The target is a bacteriophage protein from Acetobacteraceae, and the binder is a nanobody; residues are numbered sequentially along each chain.

Target sequence: MIVKTGQTFIFHATIRSRNGALVDLANYVVSSQVRDALGNQVATLNSRLPAGRPGIVNLWSETGTADWPVGRLFCDLQFVRPDGVIQFTETFSIIVAAPITRPGATS
Starting binder sequence: EVQLVESGGGLVRAGGSLRLSCAASLRSPTLRILLMGWFRQDPGKEREFVAAIKWSDGSTSYPDSVKGRFTISKDNARNAVYLQMNNLKPEDTAVYYCAVNVLDTRPFKITRYWGQGTQVTVSS

Predicted structure:
Amino acid sequence: MIVKTGQTFIFHATIRSRNGALVDLANYVVSSQVRDALGNQVATLNSRLPAGRPGIVNLWSETGTADWPVGRLFCDLQFVRPDGVIQFTETFSIIVAAPITRPGATS
Amino acid sequence: EVQLVESGGGLVRAGGSLRLSCAASLRSPTLRILLMGWFRQDPGKEREFVAAIKWSDGSTSYPDSVKGRFTISKDNARNAVYLQMNNLKPEDTAVYYCAVNVLDTRPFKITRYWGQGTQVTVSS
């Protein structure tokens, strides 16, 4: 996915098992971090499991993206099942670019 | 590190009630409780999930074998969970273990810890 620095960063993830079935995430604990290629932490994402939406995780950055480094960043989701088992999604990339239009330009 | 101390086990007649307690001692300010719960085990068998409570919102999970009879609750100030066990049956006899999943924020890592266990015996 692509984001420009200062852009609102919000998305949803659909979680499927290896067989393609939606995973019921009721009562799972979800966490997510964004890191650069050297493993330096860039952000911790906020997450929410929307009621009545099996397999859906809403994710966003509360602190925004203004200080995110330009380049390729990496992210995954980590889960704790109600029985305590720890699981991860596959890693995905976030491509960060600087905006051409400067923030605060007069309308 | 995390230490768990269970209490409240004992001998009870079938149909009776017990309340188990478990308190977590978090040694570092970088530790956060994510999920806390109870398992039980008969000798020679695998541990069976009994109850869990999500620390952030208090949502609870139970297998069908105890649903409606057991209730988990938490006390945030004490880092403790309680298992209220009602209408106990002889098949509920087991060692009950407290468990916790803890996030360490430096470095970012989730680890599960176990208590030493408390015996619950239900006589017919």
């Amino acid at each position: 996915m692509i984001v420009k620095t200062g852009q609102t960063f919000i998305f949803h993830a659909t979680i499927r098992s290896r067989n393609g079935a939606l995973v019921d995430l009721a009562n799972y604990v979800v966490s997510s971090q964004v890191r650069d290629a050297l493993g330096n932490q860039v952000a911790t994402l906020n997450s929410r499991l929307p009621a009545g939406r099996p397999g859906i995780v809403n994710l966003w950055s509360e602190t925004g993206t203004a200080d995110w480094p330009v380049g390729r960043l990496f992210c995954d989701l980590q889960f704790v099942r109600p029985d305590g088992v720890i699981q991860f999604t596959e890693t995905f990339s976030i491509i960060v670019a600087a905006p051409i239009t400067r923030p605060g330009a007069t309308s | 590190e995390v230490q768990l101390v269970e209490s409240g086990g004992g001998l009870v007649r079938a149909g009776g009630s017990l309340r188990l307690s478990c308190a977590a001692s978090l040694r570092s300010p970088t530790l956060r409780i994510l999920l806390m719960g109870w398992f039980r085990q008969d000798p020679g068998k695998e541990r069976e999930f009994v109850a869990a409570i999500k620390w952030s919102d208090g949502s609870t999970s139970y297998p069908d074998s105890v649903k409606g009879r057991f209730t988990i609750s938490k006390d945030n100030a004490r880092n403790a969970v309680y298992l209220q066990m009602n209408n106990l049956k002889p098949e509920d006899t087991a060692v009950y273990y407290c468990a916790v999943n803890v996030l360490d924020t430096r470095p970012f890592k989730i680890t599960r810890y176990w208590g030493q266990g408390t015996q619950v015996t239900v006589s017919s």

Nobody made or tested any of these proteins: the structures and the binding effects below are all computed predictions.

## Trial 1: L35->M

L35 is in the binder's CDR1, where it made a greasy contact with P82, a loop residue of the target. In simulations of the complex with the target, the L35->M variant was predicted to bind less favorably than the starting design. The model gave no reliable placement for M35, so there are no new contacts to read. Methionine is also hydrophobic, but longer and more flexible, which may suit this spot less well. L35 stayed.

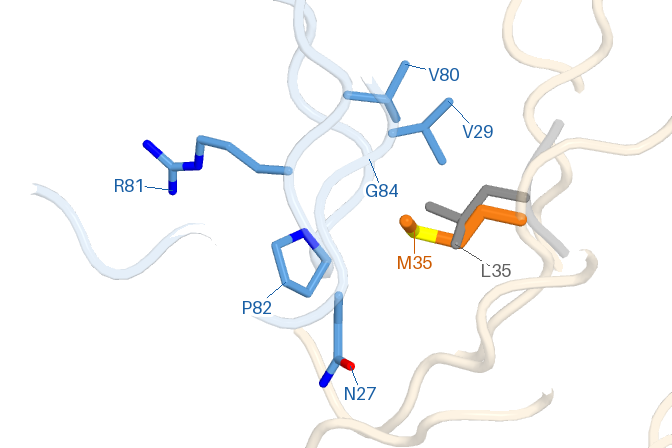
L35->M in close-up, with the old side chain in gray, the new one in orange and target residues, including V29, V80 and P82, in blue. Dashes in these pictures mark polar contacts in a single prediction; some don't hold up in repeat predictions, and the text doesn't count them.

## Trial 2: I110->M

I110, in CDR3, sat against Q78, V80 and I86 on the target's strands. I110->M, applied to this binder, was predicted to yield a looser binder of the target. The new side chain couldn't be placed with confidence. My guess is shape: isoleucine is branched and compact, while methionine is a longer, floppier chain. The working design kept I110.

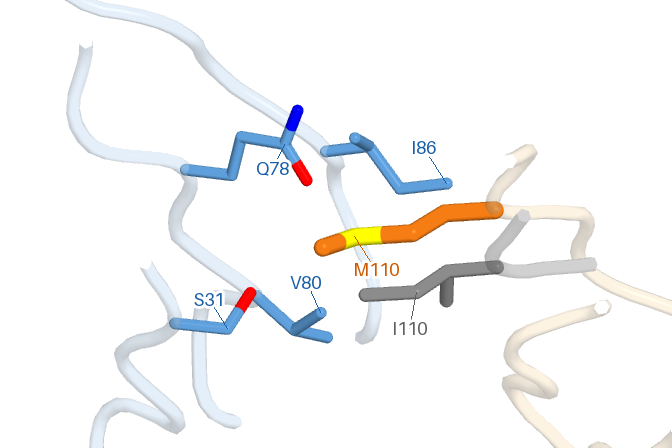
I110->M in close-up, with target residues S31, Q78, V80 and I86.

## Trial 3: R112->Y

R112, also in CDR3, used its side chain to hydrogen-bond to the backbone of the target's D83, and it rested on G84. With R112->Y, the binder was expected to bind less tightly. Y112 had no dependable position in the model. Tyrosine lacks arginine's positive charge, which probably helps beside an acidic residue like D83. R112 stayed.

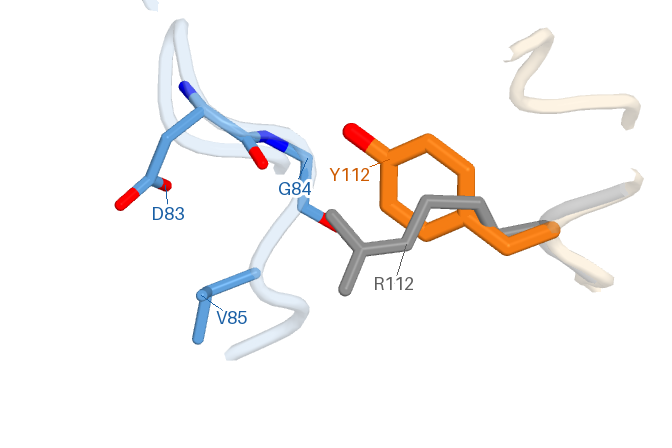
R112->Y laid onto the earlier design's pose, near target residues D83, G84 and V85.

## Trial 4: I110->V

Back to I110 and its contacts with Q78, V80 and I86, this time with a smaller branched side chain. The I110->V variant of the binder kept its affinity, as far as the model could tell. V110 still touched Q78 and I86 but lost V80. Valine is one carbon smaller, so the V80 contact probably wasn't worth much. A tie didn't displace the working design, so I110 remained.

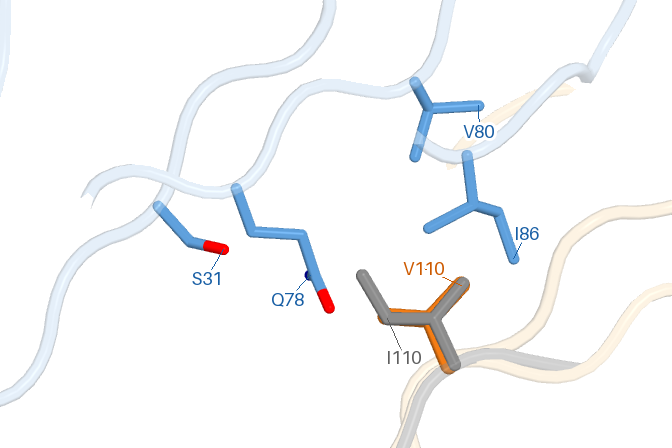
I110->V in close-up, with target residues S31, Q78, V80 and I86.

## Trial 5: S61->P

S61, in CDR2, hydrogen-bonded to the target's N27 and also lay against P82. For the S61->P variant, predicted binding to the target probably deteriorated. The model couldn't settle on a position for P61. Proline has no hydroxyl, so it can't replace serine's polar side chain next to N27, and that may be the cost. S61 stayed.

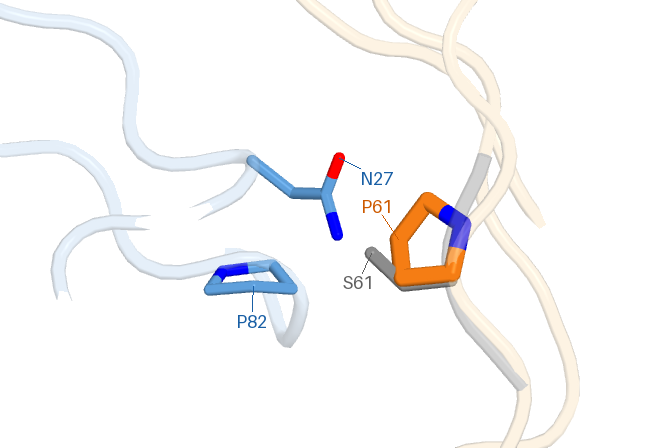
S61->P in close-up, with target residues N27 and P82.

## Trial 6: A52->L

A52, in CDR2, only grazed the target's P82. This replacement put a much larger hydrophobic side chain there. In the model, the A52->L form of the binder gripped the target less tightly. No trustworthy contacts came out for L52. The likely reason is size: there may not be room for leucine's bulk this close to the target. The working design kept A52.

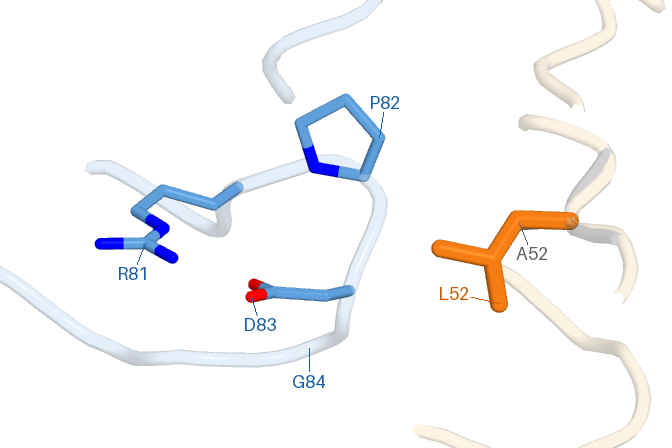
A52->L laid onto the earlier design's pose, near target residues R81, P82, D83 and G84.

## Trial 7: N101->S/R112->Y

Both positions are in CDR3. N101 touched V80 and G84, and its side chain hydrogen-bonded to the backbone of G84. R112 made its usual bond to the D83 backbone and contact with G84. In simulations, the N101->S/R112->Y variant was predicted to bind less favorably than the working design. Neither new side chain was placed reliably. R112->Y had already looked worse by itself, so this pair says little about N101->S. Neither replacement was kept.

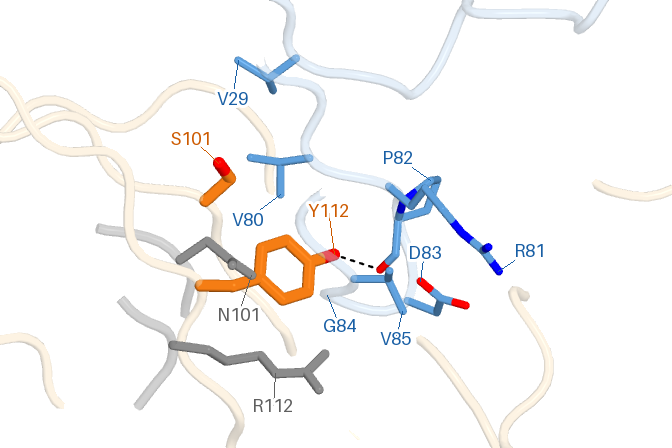
R112->Y and N101->S in close-up, with target residues including V80, D83 and G84.

## Trial 8: P29->S

P29 is in CDR1, but it had no lasting contact with the target. P29->S, applied to this binder, was predicted to yield a binder equivalent to the working design. S29 didn't reach the target either. That fits: swapping a side chain that sits away from the interface should matter little unless it disturbs the loop. P29 stayed.

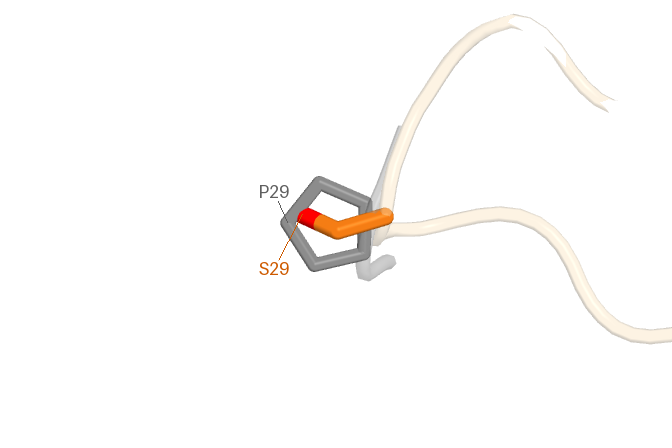
P29->S in close-up, with no target residue near enough to be drawn.

## Trial 9: F108->S

F108, in CDR3, lay against the target's Q33. The replacement swapped a large aromatic ring for a small polar side chain. With F108->S, the binder was expected to bind just as tightly. S108 kept only a faint contact with Q33, while the unchanged A52 settled more firmly against P82. An aromatic ring beside a polar glutamine may simply not have been contributing much. On a tie, F108 stayed in the working design.

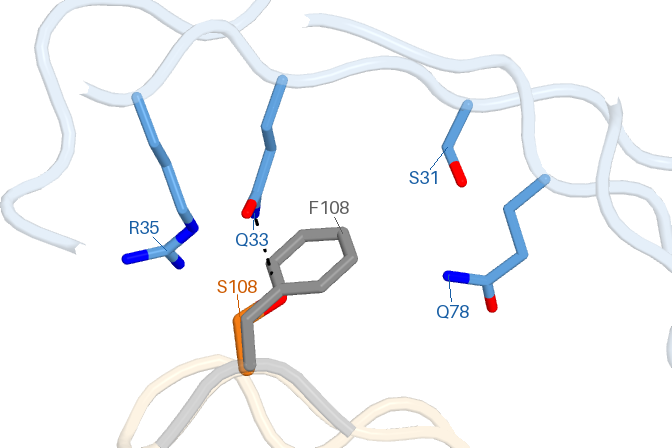
F108->S in close-up, with target residues S31, Q33, R35 and Q78.

## Trial 10: L35->N/N101->Q

L35 touched P82; N101 touched V80 and G84 and hydrogen-bonded to the G84 backbone. The L35->N/N101->Q variant of the binder lost affinity in the prediction. Neither new residue had a position worth interpreting. Asparagine is a polar stand-in for a greasy contact, and glutamine is longer than the asparagine it replaced. Either could have hurt, and this trial can't separate them. Both were dropped.

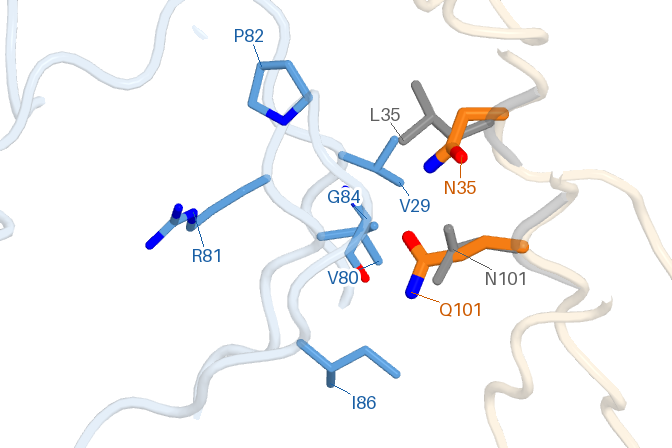
N101->Q and L35->N laid onto the earlier design's pose, near target residues including V80, P82 and G84.

## Trial 11: S59->G

S59, in CDR2, hydrogen-bonded to the target's N27. Glycine takes the side chain away entirely. For the S59->G variant, predicted binding to the target probably improved. G59 was left with only a passing contact with N27. The contacts don't explain this one: on paper, a hydrogen bond was lost. S59->G was carried forward into the working design.

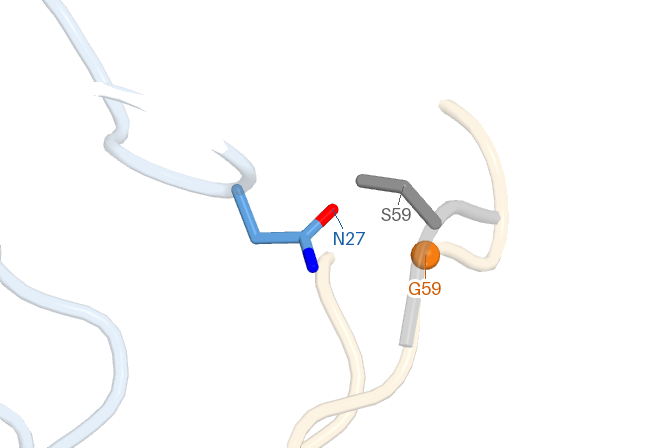
S59->G in close-up, with target residue N27.

## Trial 12: N101->A/R112->D

Here N101 and R112 changed together again, with their contacts to V80, G84 and the D83 backbone at stake. The N101->A/R112->D form of the binder gripped the target much less tightly in the model. Neither new side chain could be placed with confidence. R112->D swaps a positive charge for a negative one near the target's own D83, so repulsion is a plausible contributor. Alanine also can't make asparagine's side-chain hydrogen bond, so the blame can't be divided. Neither replacement was kept.

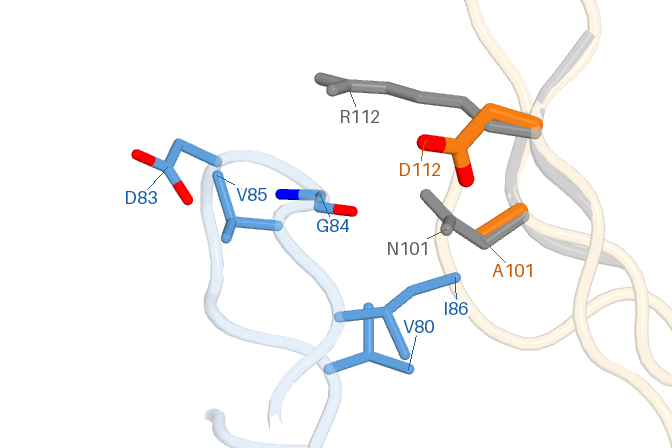
R112->D and N101->A laid onto the earlier design's pose, near target residues including V80, D83 and G84.

## Trial 13: A52->S

A52 was still the small CDR2 residue beside P82. This replacement added little more than a hydroxyl. In simulations of the complex, the A52->S variant was predicted to bind more favorably than the working design. S52 formed a side-chain hydrogen bond to the backbone of P82. A small polar group that can make that bond without much added bulk seems a good match. A52->S joined S59->G in the working design.

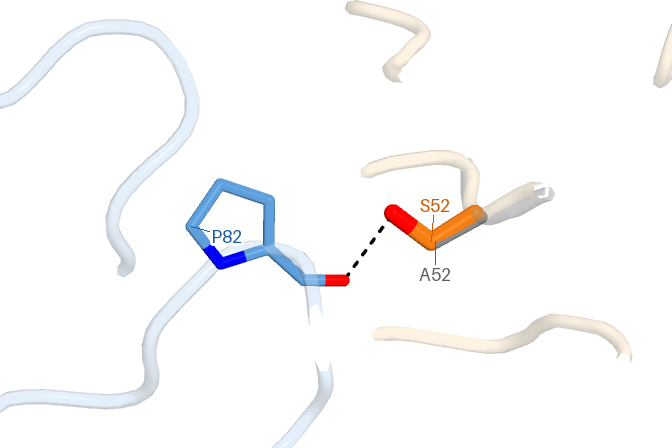
A52->S in close-up, with target residue P82.

## Trial 14: S52->Y

This put a much bigger side chain in place of the new S52, which was hydrogen-bonded to the P82 backbone. S52->Y, applied to this binder, was predicted to yield a far looser binder of the target. The model had no firm position for Y52. Tyrosine has a hydroxyl too, so polarity alone isn't enough; as with leucine earlier, bulk is the likely problem. S52 stayed.

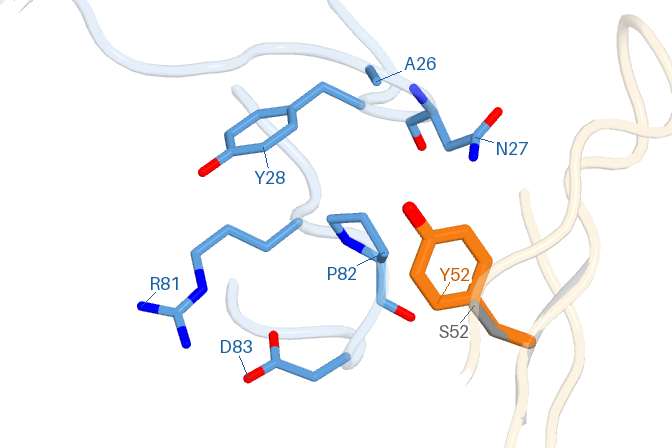
S52->Y laid onto the earlier design's pose, near target residues including N27, Y28, P82 and D83.

## Trial 15: T60->Q/I110->T

T60, in CDR2, hydrogen-bonded to N27 through its own backbone. I110 still touched Q78, V80 and I86. With T60->Q/I110->T, the binder was expected to bind more tightly. Q60 kept the backbone bond to N27. T110 gained a hydrogen bond to Q78 and kept its contact with I86, but gave up V80. Threonine is branched like valine and adds a hydroxyl, which may suit the polar Q78. Still, the two replacements weren't tested apart. Both were carried forward.

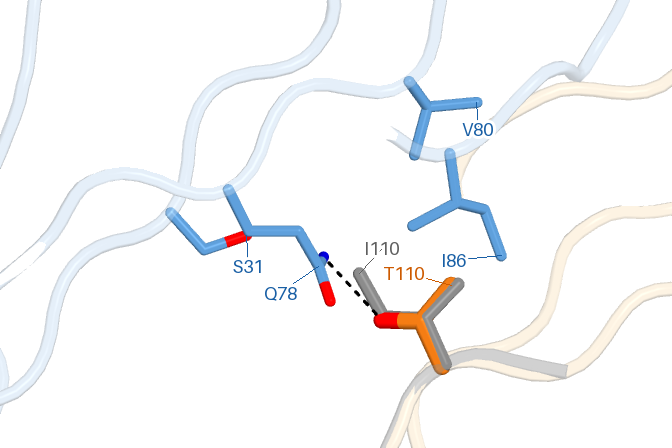
I110->T in close-up, with target residues S31, Q78, V80 and I86.

## Trial 16: K54->R/T110->V

K54, in CDR2, touched N27, Y28 and V29, and its side chain hydrogen-bonded to the backbone of Y28. T110 had its bond to Q78 and its contact with I86. The K54->R/T110->V variant of the binder lost affinity in the prediction. R54 kept the Y28 backbone bond and the contacts with N27 and V29, but no longer lay against Y28. V110 touched Q78 and I86 without the hydrogen bond, since valine has no hydroxyl. Either change could account for the drop. The working design kept K54 and T110.

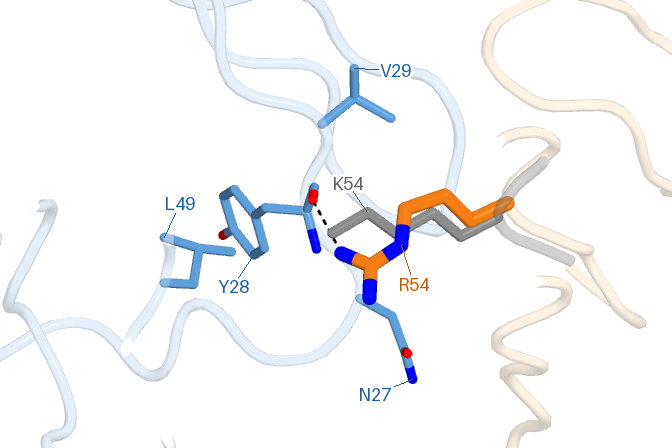
K54->R in close-up, with target residues N27, Y28, V29 and L49.

## Trial 17: K54->Y/F108->L

K54 had the same contacts as before, and F108 now lay against both S31 and Q33. For the K54->Y/F108->L variant, predicted binding to the target probably deteriorated, and by a wide margin. Neither new side chain had a clear position. Tyrosine lacks lysine's positive charge and flexible chain, so K54->Y is a reasonable suspect, especially as F108->S had cost nothing in an earlier background. That is circumstantial, though. Both were dropped.

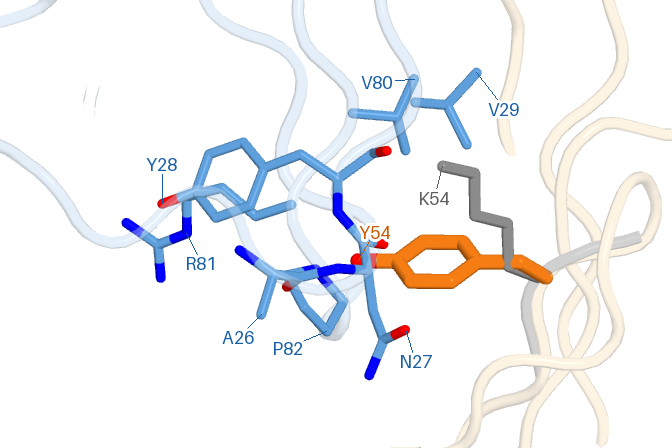
K54->Y laid onto the earlier design's pose, near target residues including N27, Y28 and V29.

## Trial 18: L34->F/T110->L

L34, in CDR1, touched the target's V29; T110 had its bond to Q78 and its contact with I86. The L34->F/T110->L form of the binder gripped the target far less tightly in the model. Neither new residue could be placed reliably. Leucine can't make threonine's hydrogen bond, and phenylalanine is bulkier than the leucine it replaced, so both are suspects. Neither was kept.

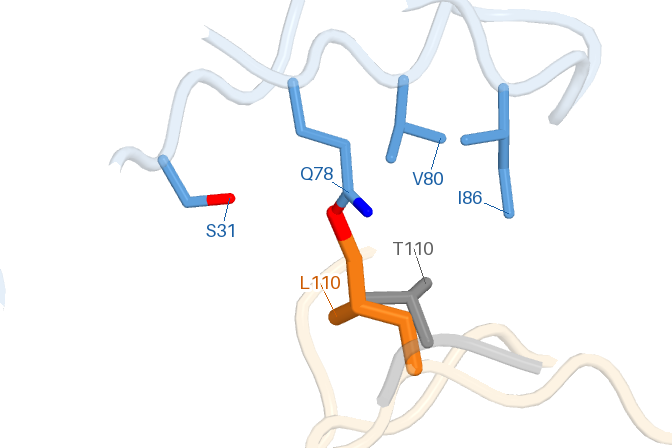
T110->L in close-up, with target residues S31, Q78, V80 and I86.

## Where it ended up

The best design is the one from trial 15, carrying A52->S, S59->G, T60->Q and I110->T. It was predicted to bind far better than the start, though confidence in its modelled interface is only moderate.

Final binder sequence: EVQLVESGGGLVRAGGSLRLSCAASLRSPTLRILLMGWFRQDPGKEREFVASIKWSDGGQSYPDSVKGRFTISKDNARNAVYLQMNNLKPEDTAVYYCAVNVLDTRPFKTTRYWGQGTQVTVSS

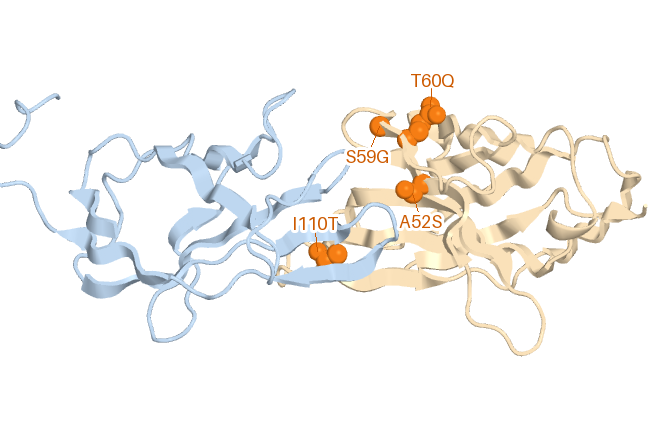
The whole final complex, with the target in pale blue, the binder in pale orange and the side chains that differ from the start as orange spheres.

## What this target wants from a binder

In CDR2, the predictions favor a small side chain at 52, ideally serine; leucine and tyrosine both looked worse. Keep S61 for N27 and P82, and avoid proline there. Lysine at 54 is the safest choice, though arginine and tyrosine were only tried alongside other changes. Glycine at 59 helped in the model for reasons the contacts don't show. Glutamine at 60 is acceptable, but its own contribution is unknown.

In CDR3, position 110 favors compact, branched side chains: valine matched isoleucine, and threonine, which can also bond to Q78, came in with the improved pair. Avoid methionine, and probably leucine. Keep arginine at 112 beside D83; tyrosine was worse alone, and aspartate was part of a much worse pair. Asparagine at 101 reaches the G84 backbone and is worth keeping, though its replacements were never tested alone. F108 looks more tolerant, since serine there cost nothing in the predictions.

In CDR1, keep L35 against P82 and, more tentatively, L34 against V29. F39 and F49 touch the P82–D83 loop too, but they were never varied, so their importance is an open question.